Biochemist: The target is a VCBS repeat-containing protein from Bradyrhizobium, possibly one domain of it: MRLRTFARNTVRKIDLTGDGREDYIVDFQDTKCGDRQPTFCGTGGCVMKILVMLPDGSVREVFDGYVRGYKIMVPPVKRGAARTVRFDLHGSFCGGFGPQACWKTKAITATSFAFEQP

The starting design is a 69-residue minibinder: GPEELAREFEEMMRQVAEENGVDPEMMRELAREILANLRENGHSDEEIRVLAFVLVRMIREMLQAMAQQ

Here is the predicted structure of the unmutated complex.
């Protein structure tokens, strides 16, 4: 890993689970690299991780994958409900070619998840 | 504190380098540069701790994968 410039949005604090504890999104899409690094970005986008704060103060990684982007959906009407995140993915996650538009959503909880290719 | 975080991040990077036959001092220097960059871009110590943990884990996995070739 060579000299890097980590954008302000590389780590984002937000209550994703609705429990009043801030969680973390780590997203490498805007991180500048002097060299290409296979661990940060590829054909399916760049590494994104979601870490959830547990009641005991520790964090749990509930998502780790390559994404072409993400969006935190409009807050739920009811306080305390989990937030839903939209993930833009490689087209193969929708049974298509790589360039095909493909997205999936997930309500964020303390349960780990991964998207499966058909 | 901030100085403790820096020492811990550097030590983790040094250990990962030694475990995988990579120059430990070069990895400590990289850790210092990453930390300085994160602070310059306005990340809090809490955000830096999270990212340092993530980066050390990613680097360890990468070096272990290379060693298995």
């Amino acid at each position: 890993m060579r000299l890097r410039t980590f954008a302000r949005n590389t780590v984002r604090k937000i209550d994703l689970t609705g429990d009043g504890r801030e969680d973390y999104i780590v997203d490498f899409q805007d991180t500048k690299c002097g060299d290409r690094q296979p661990t940060f970005c590829g054909t399916g986008g760049c590494v994104m991780k979601i870490l959830v704060m547990l009641p005991d103060g520790s964090v749990r990684e509930v998502f780790d994958g390559y994404v072409r982007g993400y969006k935190i959906m409009v807050p739920p009407v009811k306080r305390g409900a989990a937030r839903t995140v939209r993930f833009d993915l490689h087209g193969s996650f929708c049974g298509g070619f790589g360039p095909q538009a493909c997205w999936k959503t997930k309500a964020i909880t303390a349960t780990s998840f991964a998207f499966e290719q058909p | 504190g901030p100085e403790e975080l820096a020492r811990e991040f550097e030590e983790m990077m040094r250990q990962v380098a030694e475990e995988n036959g990579v120059d430990p001092e070069m990895m400590r220097e990289l850790a210092r540069e990453i930390l300085a960059n994160l602070r310059e871009n306005g990340h809090s110590d809490e955000e830096i701790r999270v990212l340092a943990f993530v980066l050390v884990r990613m680097i360890r996995e990468m070096l272990q994968a290379m060693a298995q070739q």

Where do they meet?

Structural biologist: Binder helix 2 and the following loop lie against the target loop carrying F6 and R8. Helix 3 crosses the target strands bearing V11, Y24, V26 and K49. All structures and binding effects here are computed rather than measured, and may be mistaken.

Biochemist: Each step edits the best binder so far, the baseline. First comes E46->D + R57->K. E46 pairs with target K13 and hydrogen-bonds to Y24; R57 pairs with target E61. How does this stack up against the start?

Structural biologist: It is predicted ahead and becomes the baseline. D46 only grazes those partners, while K57 keeps the salt bridge despite sitting near positive target K49. These contacts don't explain the gain.

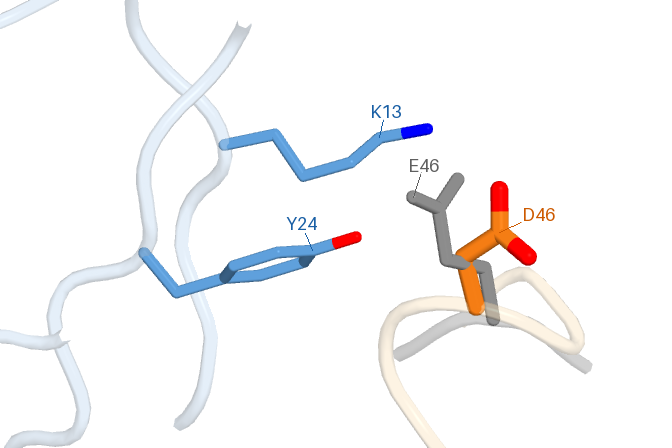
E46->D beside target K13 and Y24, with the old side chain gray, the new orange and target residues blue. Here and below, any dashes link polar atoms that lie close in one sampled model; a bond that most other predictions lack is treated as absent in the text.

Biochemist: In N37->F + M66->Q, N37 hydrogen-bonds to the target backbone at R4 and F6; M66 has no steady partner. Does this bind less well?

Structural biologist: Yes, far less well by prediction, with no reliable placement. Phenylalanine's inability to make those hydrogen bonds may contribute.

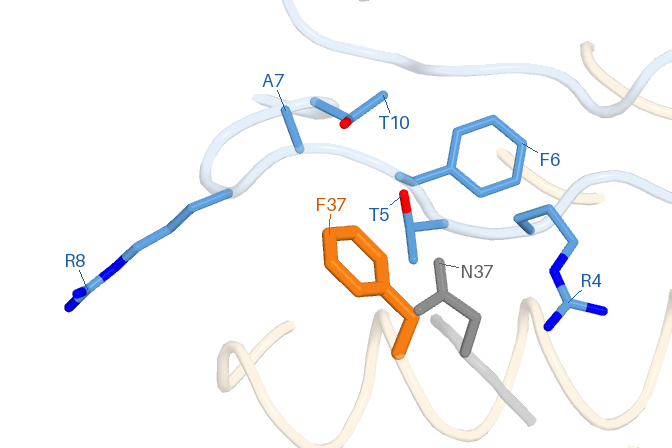
N37->F beside target R4, T5 and F6.

Biochemist: Predict the consequence of H43->F + E47->Y. H43 hydrogen-bonds to target A7 and R8; E47 forms a salt bridge with that arginine.

Structural biologist: Probably much weaker engagement. No convincing complex emerges, perhaps because both polar links to target R8 disappear together.

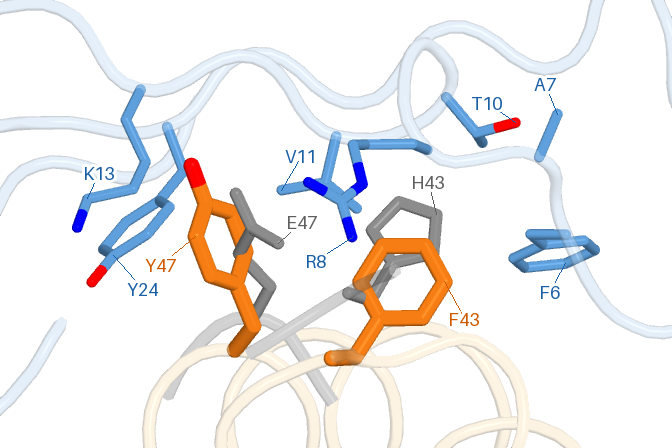
H43->F + E47->Y beside target A7, R8 and V11.

Biochemist: How does L38->I + L51->P compare? Both binder leucines touch target F6, and the second also meets T10, V11 and F28.

Structural biologist: Far behind in the predictions, with its position unresolved. Proline likely disrupts helix 3 while removing a well-packed side chain.

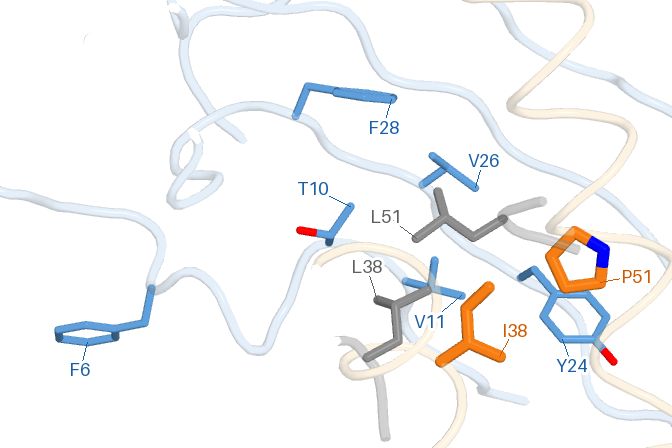
L38->I + L51->P beside target F6, V11 and F28.

Biochemist: In L30->I + H43->W, L30 brushes the target's N-terminus, and loop residue H43 bonds to target A7 and R8. Is binding poorer?

Structural biologist: No, it is predicted to be far better, and both edits stay. W43 lies against target F6, R8, T10 and V11; I30 has no consistent contact. The broad ring plausibly outweighs the lost hydrogen bonds, including those from binder N37 and N41 to target F6.

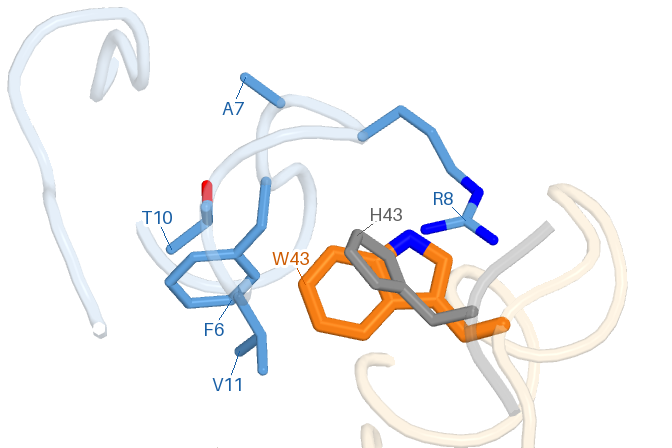
H43->W beside target F6, R8, T10 and V11.

Biochemist: What should E33->Y + K57->H do? E33 forms a salt bridge with target R4, and K57 with target E61.

Structural biologist: Probably weaken engagement. Y33 skims target L3 and R4, and H57 finds no lasting partner. Either lost bridge could be responsible.

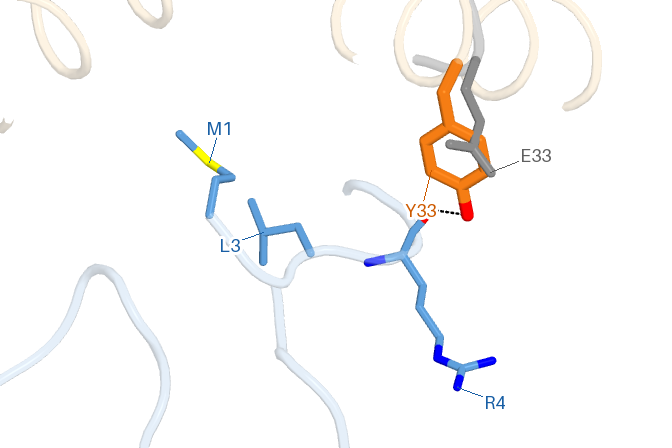
E33->Y beside target L3 and R4.

Biochemist: Where does L38->I + E47->Q stand? L38 touches target F6; E47 pairs with target R8 and rests against V11 and K13.

Structural biologist: Roughly level as modelled, so the baseline stays. I38 still meets target F6, while Q47 keeps the packing and hydrogen-bonds to target V11's backbone. That bond and new ones from binder N37 and N41 may offset the missing salt bridge.

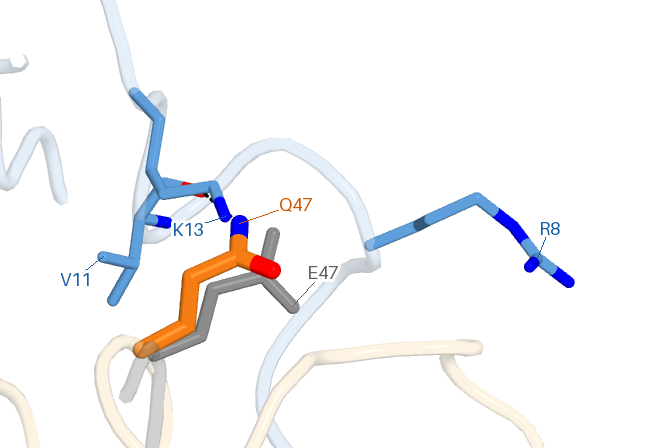
E47->Q beside target R8, V11 and K13.

Biochemist: In E33->S + F53->M, E33 pairs with target R4, and F53, on helix 3, lacks a steady contact. Does binding suffer?

Structural biologist: No, predicted binding improves, making this the baseline. S33 sits against target R4, and M53 reaches target V59. The added hydrophobic contact may help, and the bridge at position 33 appears dispensable.

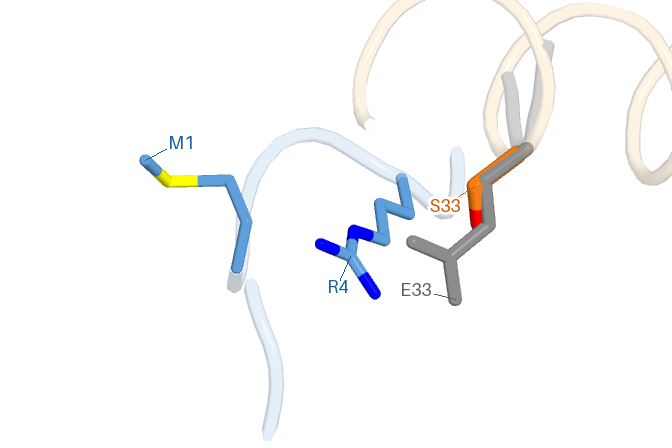
E33->S beside target M1 and R4.

Biochemist: Predict the effect of V54->K + I59->A. V54 nestles among target V26, F28, K49 and L51; I59 grazes target L3.

Structural biologist: Probably far weaker engagement, with no dependable bound arrangement. Lysine would push a charge into a largely hydrophobic patch beside positive target K49, a likely cause.

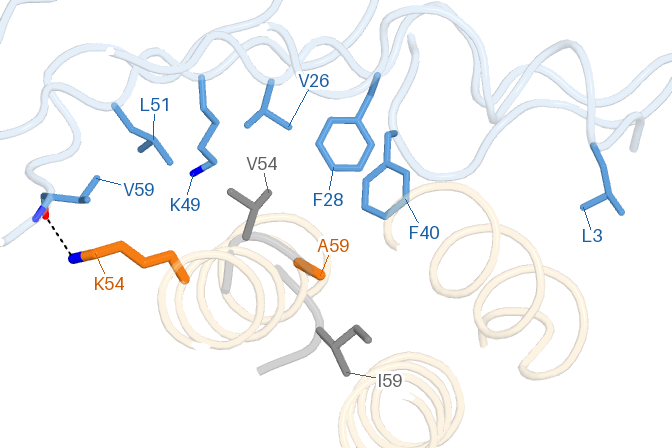
V54->K + I59->A beside target L3, V26, F28 and K49.

Biochemist: How does I30->L + V50->A measure up? In this baseline, I30 touches target M1 and V50 touches target Y24.

Structural biologist: It is predicted to fall behind. L30 meets target R4 instead, and A50 still reaches target Y24. Alanine may cover that ring less fully, though this step cannot separate the edits.

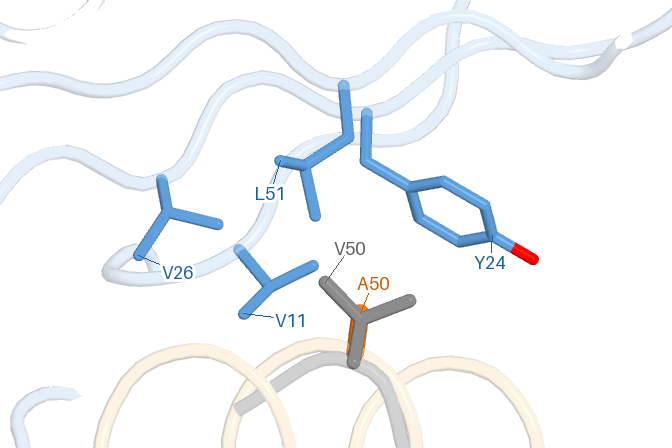
V50->A beside target Y24 and V26.

Biochemist: Does I34->F + K57->Q bind less well? I34, on helix 2, contacts target L3, R4 and F6; K57 pairs with target E61.

Structural biologist: Yes, as modelled. F34 retains only target F6, and Q57 has no stable partner. Reduced packing and the lost salt bridge could both matter.

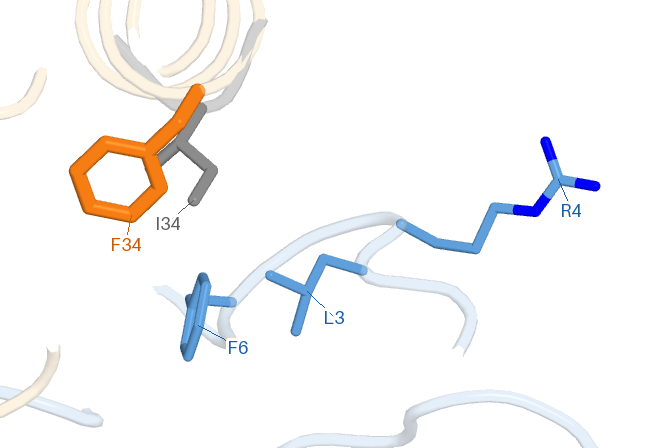
I34->F beside target L3, R4 and F6.

Biochemist: What follows from I34->F + L55->F? Both original residues lean on target F6, with I34 also reaching target L3 and R4.

Structural biologist: Probably much weaker engagement. F34 touches target L3 and F6, but F55 switches to target L3. Binder V54 loses target V26, and binder M58 loses target F28, suggesting the two rings disturb helix 3's seating.

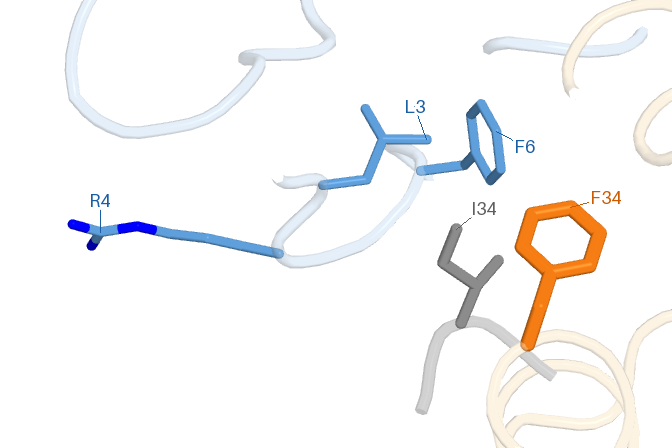
I34->F beside target L3, R4 and F6.

Biochemist: How does N37->T + E47->K compare? N37 now rests on target R4, while E47 pairs with target R8.

Structural biologist: Far behind, by prediction. The binder shifts: T37 meets target A7 and R8, K47 loses steady contact, and binder W43 leaves target R8. Repulsion between the lysine and target R8 and K13 is a plausible reason.

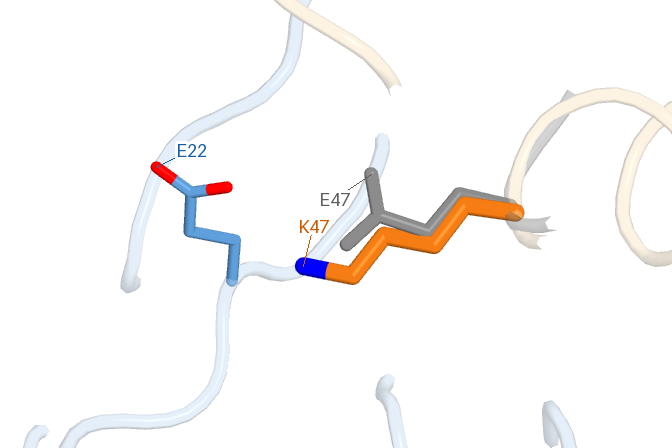
E47->K with target E22, the old binder overlaid on the new pose.

Biochemist: In G42->Y + E47->Y, loop residue G42 brushes target R8, the salt-bridge partner of binder E47. Is binding weaker?

Structural biologist: Yes, it is expected to be far weaker. Y42 hardly engages target R8; Y47 still meets target V11 and K13, but no hydrogen bond replaces the bridge. Binder E61 also nears target D64, possibly adding repulsion.

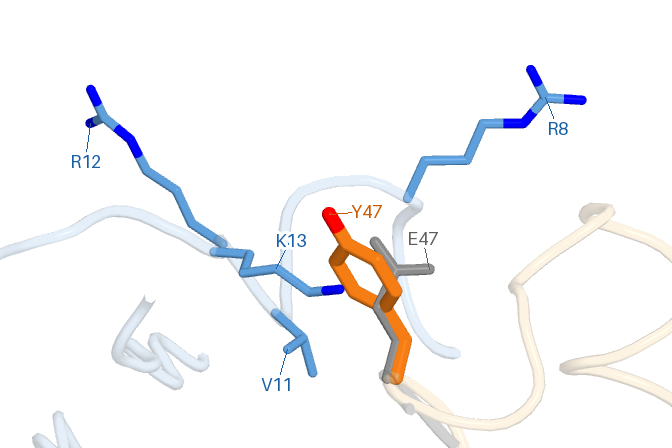
E47->Y beside target R8, V11 and K13.

Biochemist: Predict the consequence of M26->Q + I34->F. M26 has no regular partner; I34 touches target L3, R4 and F6.

Structural biologist: Probably weaker engagement. Q26 stays unengaged, F34 keeps only target F6, and binder L38 loses that ring. Every step containing F34 is predicted worse, suggesting a poor fit, although it never appears alone.

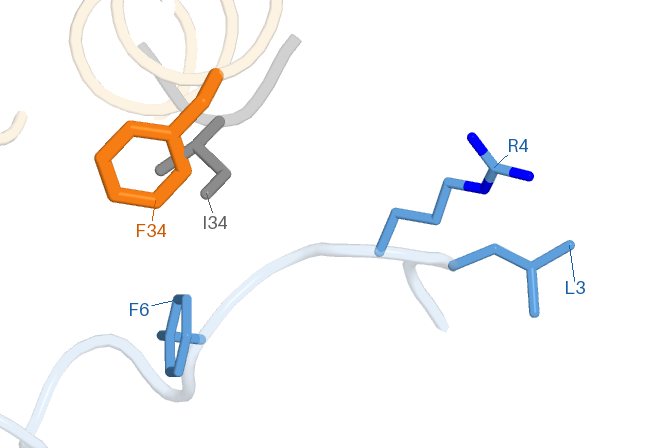
I34->F beside target L3, R4 and F6.

Biochemist: How does G42->E + S44->Y stack up? These loop residues lightly touch target R8 and K13, respectively.

Structural biologist: Roughly level in predicted binding, so neither edit is kept. Both new side chains only skim the target, which probably explains the indifference.

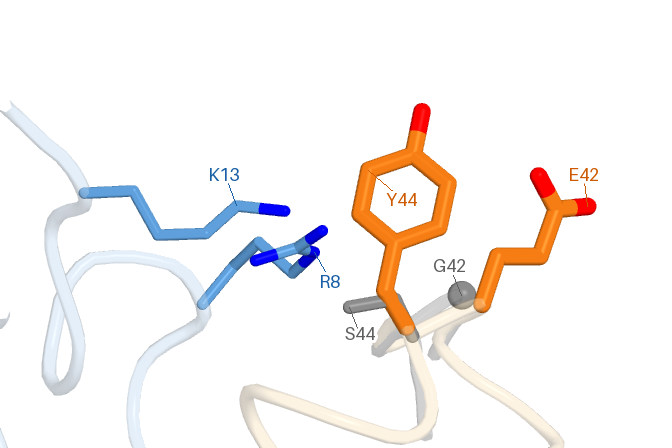
G42->E + S44->Y beside target R8 and K13.

Biochemist: Which design comes out best?

Structural biologist: The one carrying L30->I + E33->S + H43->W + E46->D + F53->M + R57->K, predicted to bind far better than the start, with a confidently modelled interface: GPEELAREFEEMMRQVAEENGVDPEMMREIARSILANLRENGWSDDEIRVLAMVLVKMIREMLQAMAQQ

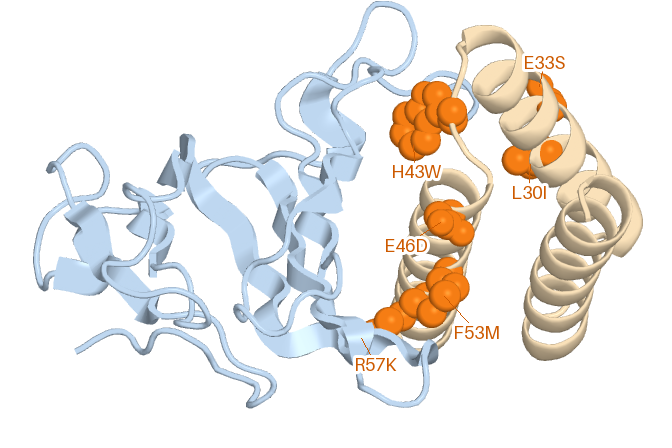
The final complex, with the target pale blue, the binder pale orange and side chains differing from the start as orange spheres.

Biochemist: So what does this target want from a binder?

Structural biologist: The predictions favor aliphatic side chains around its exposed aromatic rings. Binder I34, L38, L51 and L55 surround target F6. Binder V50 covers target Y24, binder V54 and M58 cover the patch around target F28, and binder M53 extends to target V59. The largest predicted gain comes with tryptophan at binder position 43, spanning the target loop.

They also favor glutamate or glutamine at binder position 47, near target R8, and lysine at 57, opposite target E61. Serine suffices at 33, while 42 and 44 seem tolerant.

Because the edits come in pairs, individual preferences remain inferences. Still, the predictions argue against proline at binder position 51, lysine at 47 or 54, tyrosine at 47, alanine at 50, and phenylalanine at 34, 37 or 55.